# Designing a nanobody against Staphylococcus mevalonate kinase

The binder covers a surface of Staphylococcus mevalonate kinase where strands, helices and loops bring hydrophobic and charged side chains together. It is a nanobody of 113 residues, whose binding loops are CDR1, CDR2 and CDR3. Nothing here is measured: the structures are predicted, and every effect on binding is judged from how a model rates the interface.

Target sequence, possibly one domain of the enzyme: MKTLSLDGYMVVIDTGVKGSTRQAVEDVHKLCEDPQYMSHVKHIGKLVLRASDVIEHHNFEALADIFNECHADLKALTVSHDKIEQLMKIGKENGAIAGKLTGAGRGGSMLLLAKDLPTAKNIVKAVEKAGAAHTWIENLGG

Starting nanobody: DVQLQASGGGSVQAGGSLRLSCVASQNIDLSLLVGWYRQVPGSQRERVALIIDVMIFYAGSVEGRFTISRDNAKNSIYLQMNNLKPEDSAVYYCRAADGGEYWGQGTQVTVSS

Predicted starting complex, target first:
Amino acid sequence: MKTLSLDGYMVVIDTGVKGSTRQAVEDVHKLCEDPQYMSHVKHIGKLVLRASDVIEHHNFEALADIFNECHADLKALTVSHDKIEQLMKIGKENGAIAGKLTGAGRGGSMLLLAKDLPTAKNIVKAVEKAGAAHTWIENLGG
Amino acid sequence: DVQLQASGGGSVQAGGSLRLSCVASQNIDLSLLVGWYRQVPGSQRERVALIIDVMIFYAGSVEGRFTISRDNAKNSIYLQMNNLKPEDSAVYYCRAADGGEYWGQGTQVTVSS
């Protein structure tokens, strides 16, 4: 008997863009003096807790919703990047159902979710053509 | 020059515990993707535990018994293995990925019934 995890795939993308982690953290810290921006940080915290539960309960569609919400919060905190947004658009045009940046932001890495391996492979092909530095595919079902 | 050094394997009786360690050279960033995999001769390497960003994934066969963690201050990845079973016997490999992909050399775990 095969133990099930999540039924889906994650495309991990190194965009090749280097950002200033120190500057991004400083900018977010300053923004969070305004409660409107602090609410985005708090919501990300709630999404992380929900993601742990969703992963434990094997709900890929709920994880996809969490990714999209988290990315919107991260954009609002000014830690996205034009290259990340370009690759996000390309990934979704090629079948990604969700995506988010990861790490400190303003470059670095991002994650996309795909329902199946052929879709994940199409996403990889498209983002590599658009200049992603490195890509890999993780099977979330194990 | 080994970039990921795995250790902590050994022989234990069923029901026992082991803690695997994997020390990374300081030029490897452990914040994006780290994991532990295992392989029995003649089989494909299987994922045991994975951290991507802040999300943790476990193989169903080890969920509740194994815990992956990382300690950035020590440039280390850990796998705490509790309630070990004979089917957990394998060579365990650590992995890190951040612009490149790095694997440890493996550490043998043998669980006797």

Residues are numbered sequentially along each chain, without an antibody numbering scheme. Each variant makes one substitution in the baseline, the best design so far.

## 1. Arg95Leu

Problem: The binder's Arg95, in CDR3, forms a salt bridge with the target's Glu138. What does Arg95Leu do?

Solution: The variant ranks far lower, and the baseline stays. The model cannot place this binder with confidence, so its contacts are unknown. Leucine is shorter and uncharged, and losing the partner for Glu138 is the likely cause.

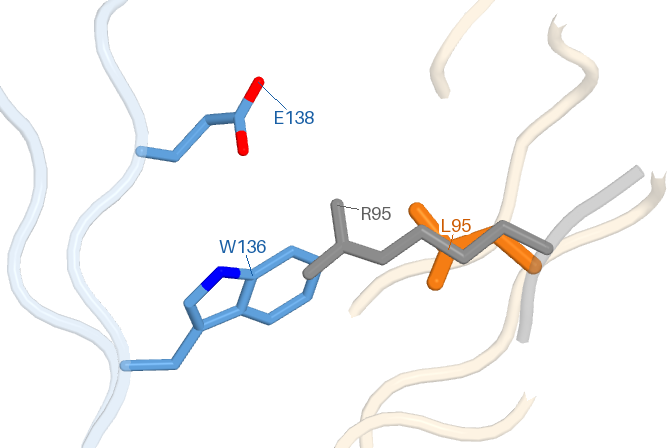
Arg95Leu near the target's Trp136 and Glu138, with the old side chain gray, the new one orange and target residues blue. Throughout, dashed lines are the polar contacts of just the one model drawn; the text goes by what most predictions agree on, which may be fewer bonds.

## 2. Leu50Arg

Problem: The binder's Leu50, in CDR2, only grazes the target's Glu138. How does Leu50Arg compare?

Solution: Computed binding goes up, and Arg50 joins the baseline. It forms a salt bridge with Glu138 and a hydrogen bond to the target's Asn139 backbone, while the binder's Arg47 moves its own bond from that backbone to Gly141. A second positive charge probably suits Glu138 better than a marginal hydrophobic contact.

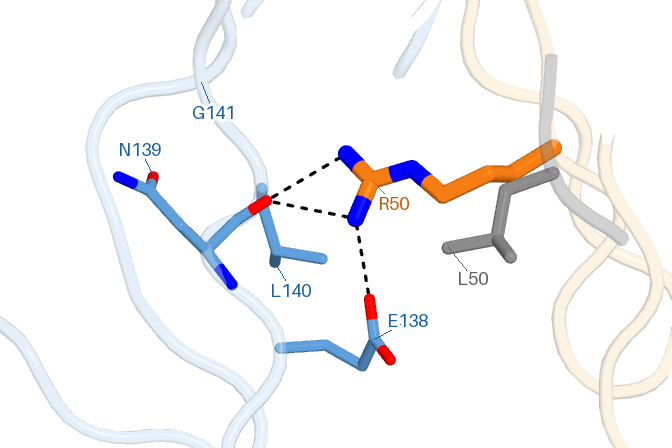
Leu50Arg with the target's Glu138, Asn139, Leu140 and Gly141.

## 3. Leu33Ile

Problem: In CDR1, the binder's Leu33 rests against the target's Glu138. What follows from Leu33Ile?

Solution: The predicted effect is negative, so leucine stays. Ile33 touches the target's Trp136 as well as Glu138, but the binder's Leu32 loses Val12 and Ser109, and its Phe57 loses Leu140. Isoleucine branches closer to the backbone, which may disturb the surrounding fit.

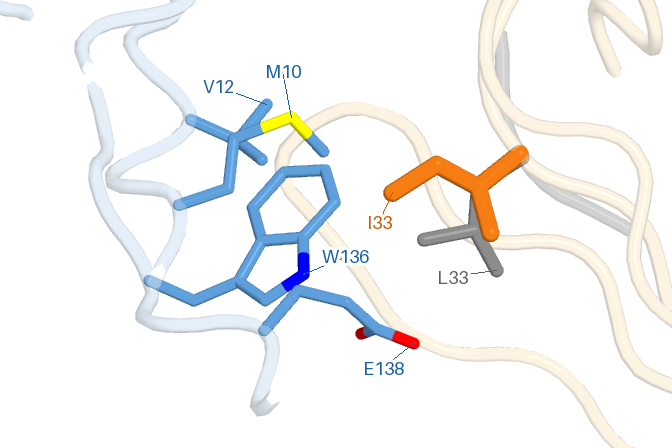
Leu33Ile with the target's Met10, Val12, Trp136 and Glu138.

## 4. Ala97Trp

Problem: The binder's Ala97, in CDR3, contacts the target's Trp136. What is the effect of Ala97Trp?

Solution: The variant ranks about level with the baseline and is not adopted. Trp97 reaches the target's Val12, His134, Thr135 and Trp136, while the binder's Leu32 loses Trp136. The wider contact may be offset by the cost of accommodating a large ring.

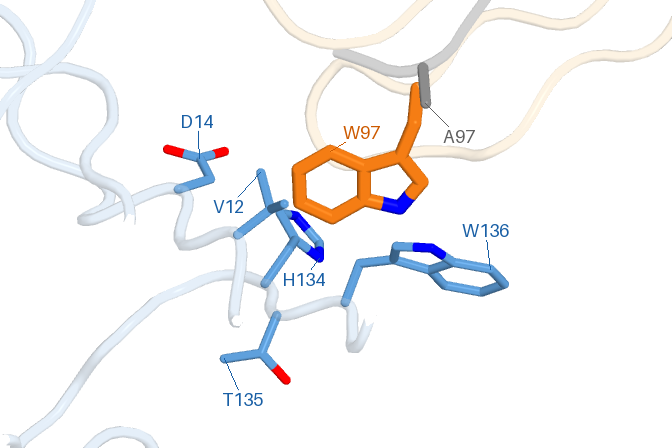
Ala97Trp with the target's Val12, Asp14, His134, Thr135 and Trp136.

## 5. Met55Tyr

Problem: The binder's Met55, in CDR2, lies against the target's helical residues Ile55 and Phe67. How does Met55Tyr fare?

Solution: This is a predicted gain, and Tyr55 is carried forward. It keeps both contacts and adds the target's Ala51, Lys100 and Leu111. The ring appears to fill this largely hydrophobic pocket more completely, outweighing like charges that draw together elsewhere: binder Glu63 with target Glu56, and binder Asp98 with target Asp14.

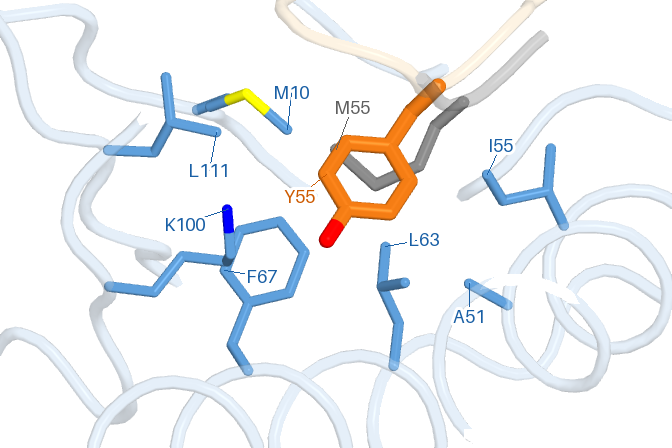
Met55Tyr with the target's Met10, Ala51, Ile55, Leu63, Phe67, Lys100 and Leu111.

## 6. Ala97Leu

Problem: The binder's Ala97 still meets the target's Trp136. What happens with Ala97Leu?

Solution: The variant scores above the baseline and replaces it. Leu97 also sits against Trp136, which the binder's Leu32 gives up. The binder's Ile52 gains contact with Leu111, and its Asp98 is no longer close to Asp14. Leucine plausibly covers more of Trp136 than alanine without tryptophan's bulk, though the other shifts may contribute.

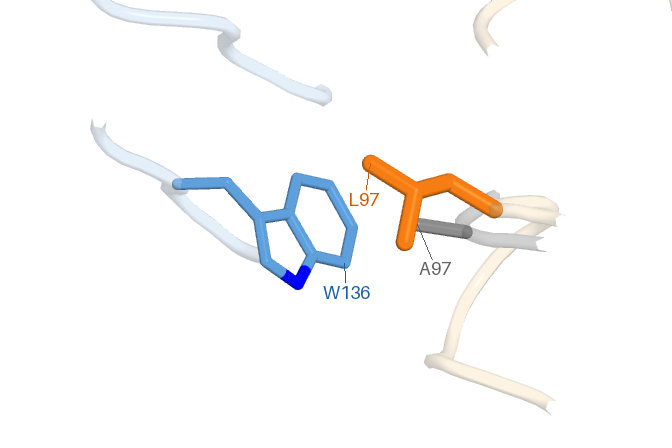
Ala97Leu beside the target's Trp136.

## 7. Asp53Phe

Problem: In CDR2, the binder's Asp53 forms a salt bridge with the target's Lys100 and touches Thr102. What does Asp53Phe bring?

Solution: Computed binding goes down sharply, and Asp53 remains. Phe53 contacts the target's Thr102 and Ala104 but cannot pair with Lys100. Either the missing charge or a bulky nonpolar ring in a polar spot could be responsible, and this variant cannot separate the two.

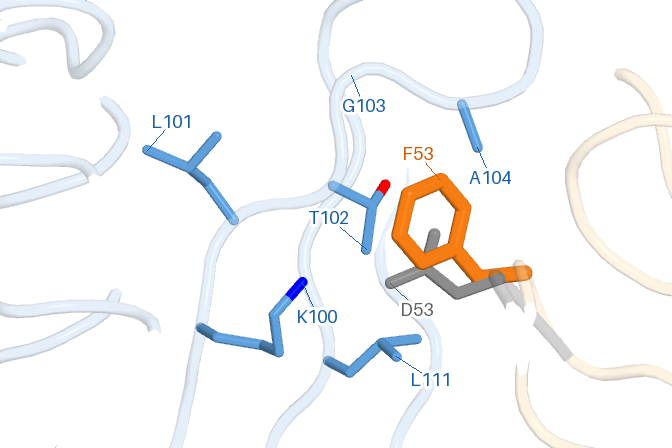
Asp53Phe with the target's Lys100, Leu101, Thr102, Gly103, Ala104 and Leu111.

## 8. Tyr55Asp

Problem: The binder's Tyr55 contacts the target's Ala51, Ile55, Phe67, Lys100 and Leu111. Where does Tyr55Asp rank?

Solution: It ranks far lower, leaving the baseline unchanged. The model finds no reliable placement for the binder. Although Lys100 is nearby, aspartate would probably leave the pocket underfilled and put a charge among hydrophobic side chains.

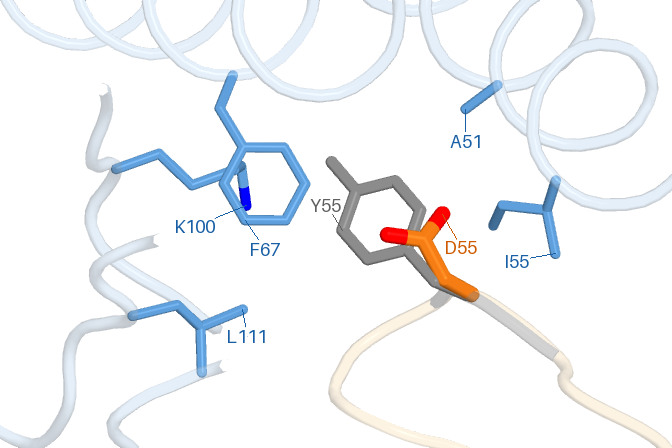
Tyr55Asp laid onto the earlier design's pose, with the target's Ala51, Ile55, Phe67, Lys100 and Leu111.

## 9. Asp53Ser

Problem: The binder's Asp53 pairs with the target's Lys100 and lies against Thr102. How does Asp53Ser compare?

Solution: The predicted effect is roughly neutral, and the baseline keeps aspartate. Ser53 gives up the salt bridge and forms a hydrogen bond to Thr102. The bridge thus seems replaceable, suggesting that phenylalanine's loss has more to do with bulk or lack of polarity than with charge.

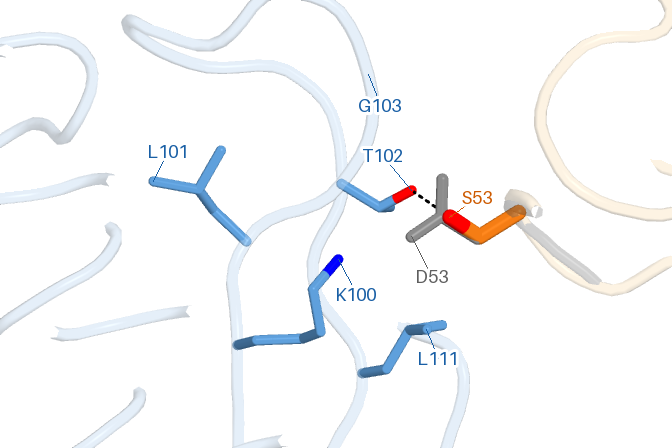
Asp53Ser with the target's Lys100, Leu101, Thr102, Gly103 and Leu111.

## 10. Tyr55Ser

Problem: The binder's Tyr55 spans the pocket from the target's Ile55 and Phe67 to Lys100 and Leu111. What does Tyr55Ser do?

Solution: The result is a large predicted loss, so tyrosine stays. Ser55 only brushes the target's Ile55, and the binder's Ile52 loses Glu138. Because serine is uncharged, leaving the pocket empty appears costly in itself.

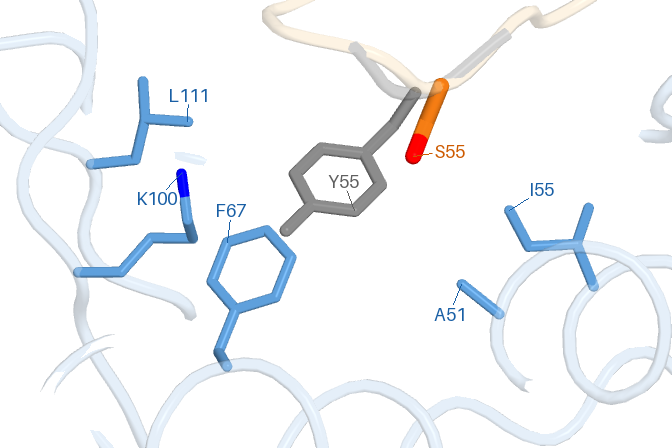
Tyr55Ser with the target's Ala51, Ile55, Phe67, Lys100 and Leu111.

## 11. Arg95Tyr

Problem: The binder's Arg95 shares the target's Glu138 with Arg50, each making a salt bridge. What follows from Arg95Tyr?

Solution: The variant scores far below the baseline, which retains Arg95. Tyr95 makes no consistent contact with the target. The binder's Arg47 leaves Asn139 to pair with Glu138, but that does not make up the loss. Together with the leucine result, this suggests a need for arginine's charge and reach at this particular position.

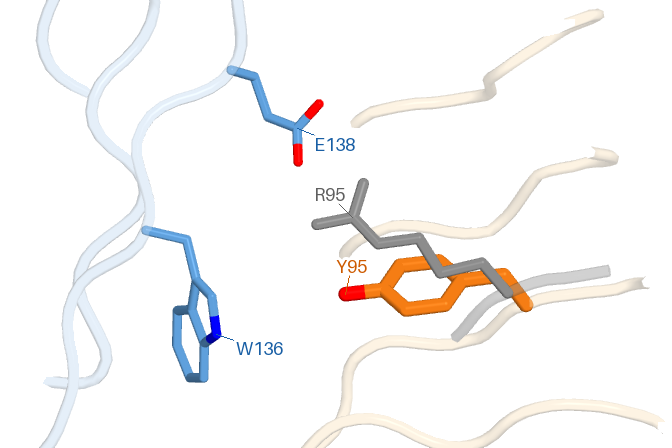
Arg95Tyr near the target's Trp136 and Glu138.

## 12. Leu97Trp

Problem: The binder's Leu97 rests on the target's Trp136. How does Leu97Trp fare?

Solution: Computed binding goes down, and leucine is kept. Trp97 again reaches the target's Val12, His134, Thr135 and Trp136, while the binder's Ile52 loses Leu111. The result agrees with tryptophan roughly matching alanine and leucine ranking higher. Fit probably matters more here than breadth of contact.

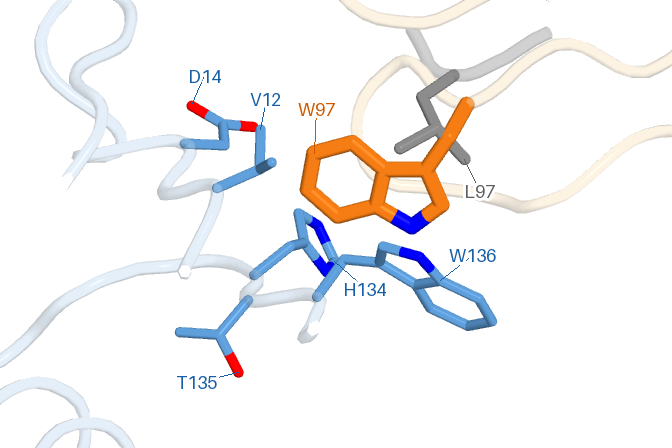
Leu97Trp with the target's Val12, Asp14, His134, Thr135 and Trp136.

## 13. Gly99His

Problem: In CDR3, the backbone of the binder's Gly99 forms a hydrogen bond to the target's His134. What is the effect of Gly99His?

Solution: Computed binding is essentially unchanged, and glycine stays. His99 preserves the backbone bond, adds a hydrogen bond to the target's Asp14 and touches Arg106. The contacts do not explain why these additions bring no gain.

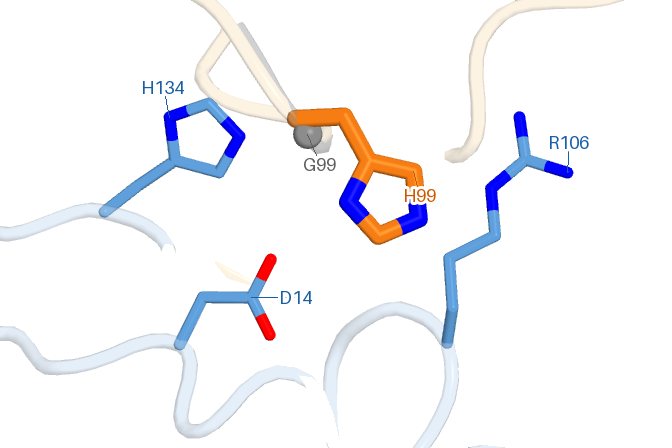
Gly99His with the target's Asp14, Arg106 and His134.

## 14. Ile56Asn

Problem: The binder's Ile56, in CDR2, makes only glancing contact with the target's Ile55. What happens with Ile56Asn?

Solution: The two designs score about alike, so the baseline stands. Asn56 is just as peripheral, although the binder's Asp53 gains a hydrogen bond to the target's Gly103 backbone. This side chain probably meets too little of the target for its polarity to matter much.

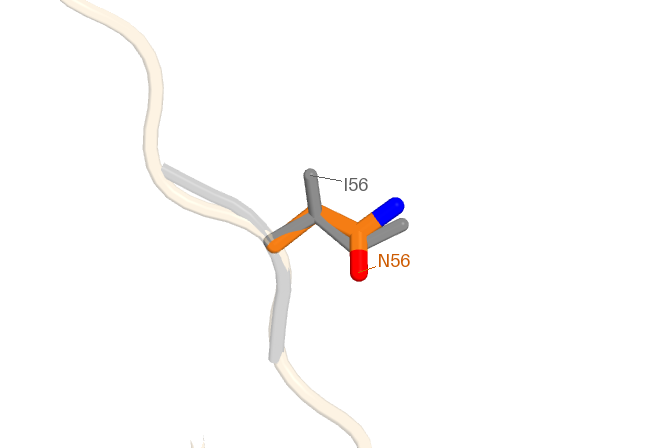
Ile56Asn, with no target residue close enough to be drawn.

## 15. Leu33Ile

Problem: The binder's Leu33 still touches the target's Glu138, in a baseline that now carries Tyr55 and Leu97. What does Leu33Ile do in this setting?

Solution: It ranks lower again and is set aside. Ile33 contacts the target's Val12 and Glu138, but the binder's Ile52 loses Leu111 and its Gly99 loses the bond to His134. Different contacts suffer in the two settings, consistent with isoleucine's shape unsettling the wider fit.

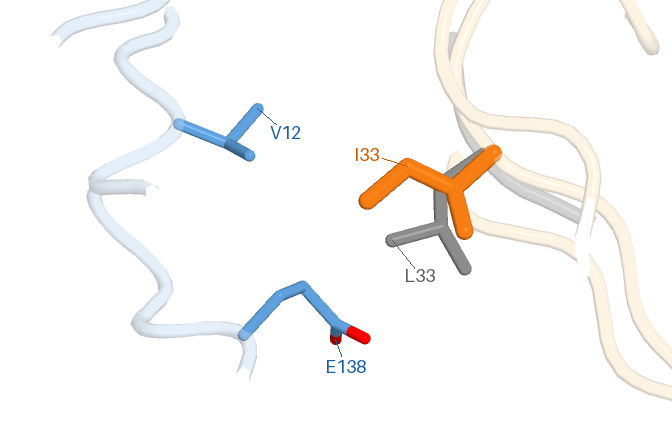
Leu33Ile with the target's Val12 and Glu138.

## 16. Tyr55Leu

Problem: The binder's Tyr55 sits among the target's Ala51, Ile55, Phe67, Lys100 and Leu111. How does Tyr55Leu compare?

Solution: The predicted effect is negative, though less so than for aspartate or serine, and Tyr55 remains. Leu55 keeps the target's Ile55 and Phe67 and adds Leu63, but misses Ala51, Lys100 and Leu111. Like methionine, it seems to supply hydrophobic contact without tyrosine's coverage.

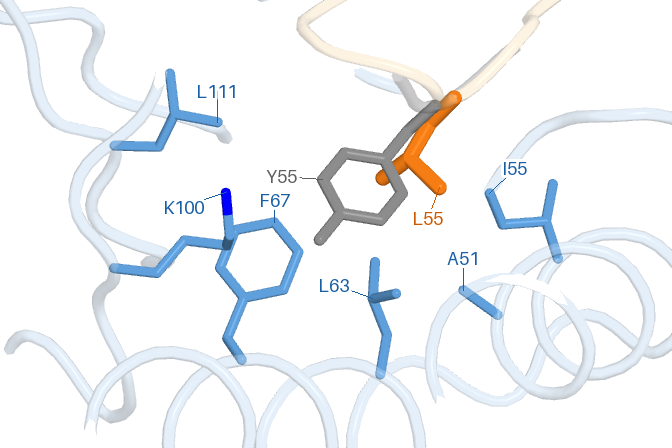
Tyr55Leu with the target's Ala51, Ile55, Leu63, Phe67, Lys100 and Leu111.

## The resulting design

The best design carries Leu50Arg, Met55Tyr and Ala97Leu. It ranks far higher than the starting nanobody, and its interface is predicted with confidence.

Final nanobody: DVQLQASGGGSVQAGGSLRLSCVASQNIDLSLLVGWYRQVPGSQRERVARIIDVYIFYAGSVEGRFTISRDNAKNSIYLQMNNLKPEDSAVYYCRALDGGEYWGQGTQVTVSS

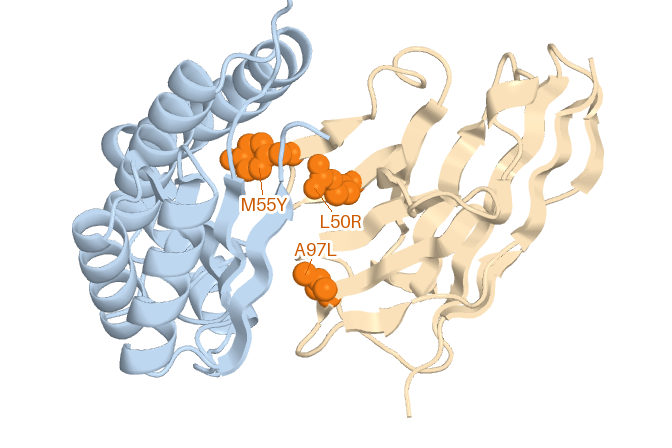
The whole final complex, with the target pale blue, the binder pale orange and the side chains that differ from the start as orange spheres.

## What this target wants from a binder

The predictions favor arginines at binder positions 95 and 50, both paired with the target's Glu138. They favor a large aromatic side chain at 55, where tyrosine fills the pocket around the target's Ile55 and Phe67, and a medium hydrophobic one at 97, where leucine meets Trp136. Position 53 suits a small polar residue, aspartate or serine, and position 33 prefers leucine.

The binder's Leu32, Ile52, Val54 and Phe57 supply further hydrophobic contact in the model, though their importance is untested. Positions 56 and 99 tolerate the substitutions tried.

The predictions argue against leucine or tyrosine at 95, small polar or acidic residues at 55, phenylalanine at 53 and isoleucine at 33. Extra contacts alone, as with tryptophan at 97 or histidine at 99, bring no predicted gain.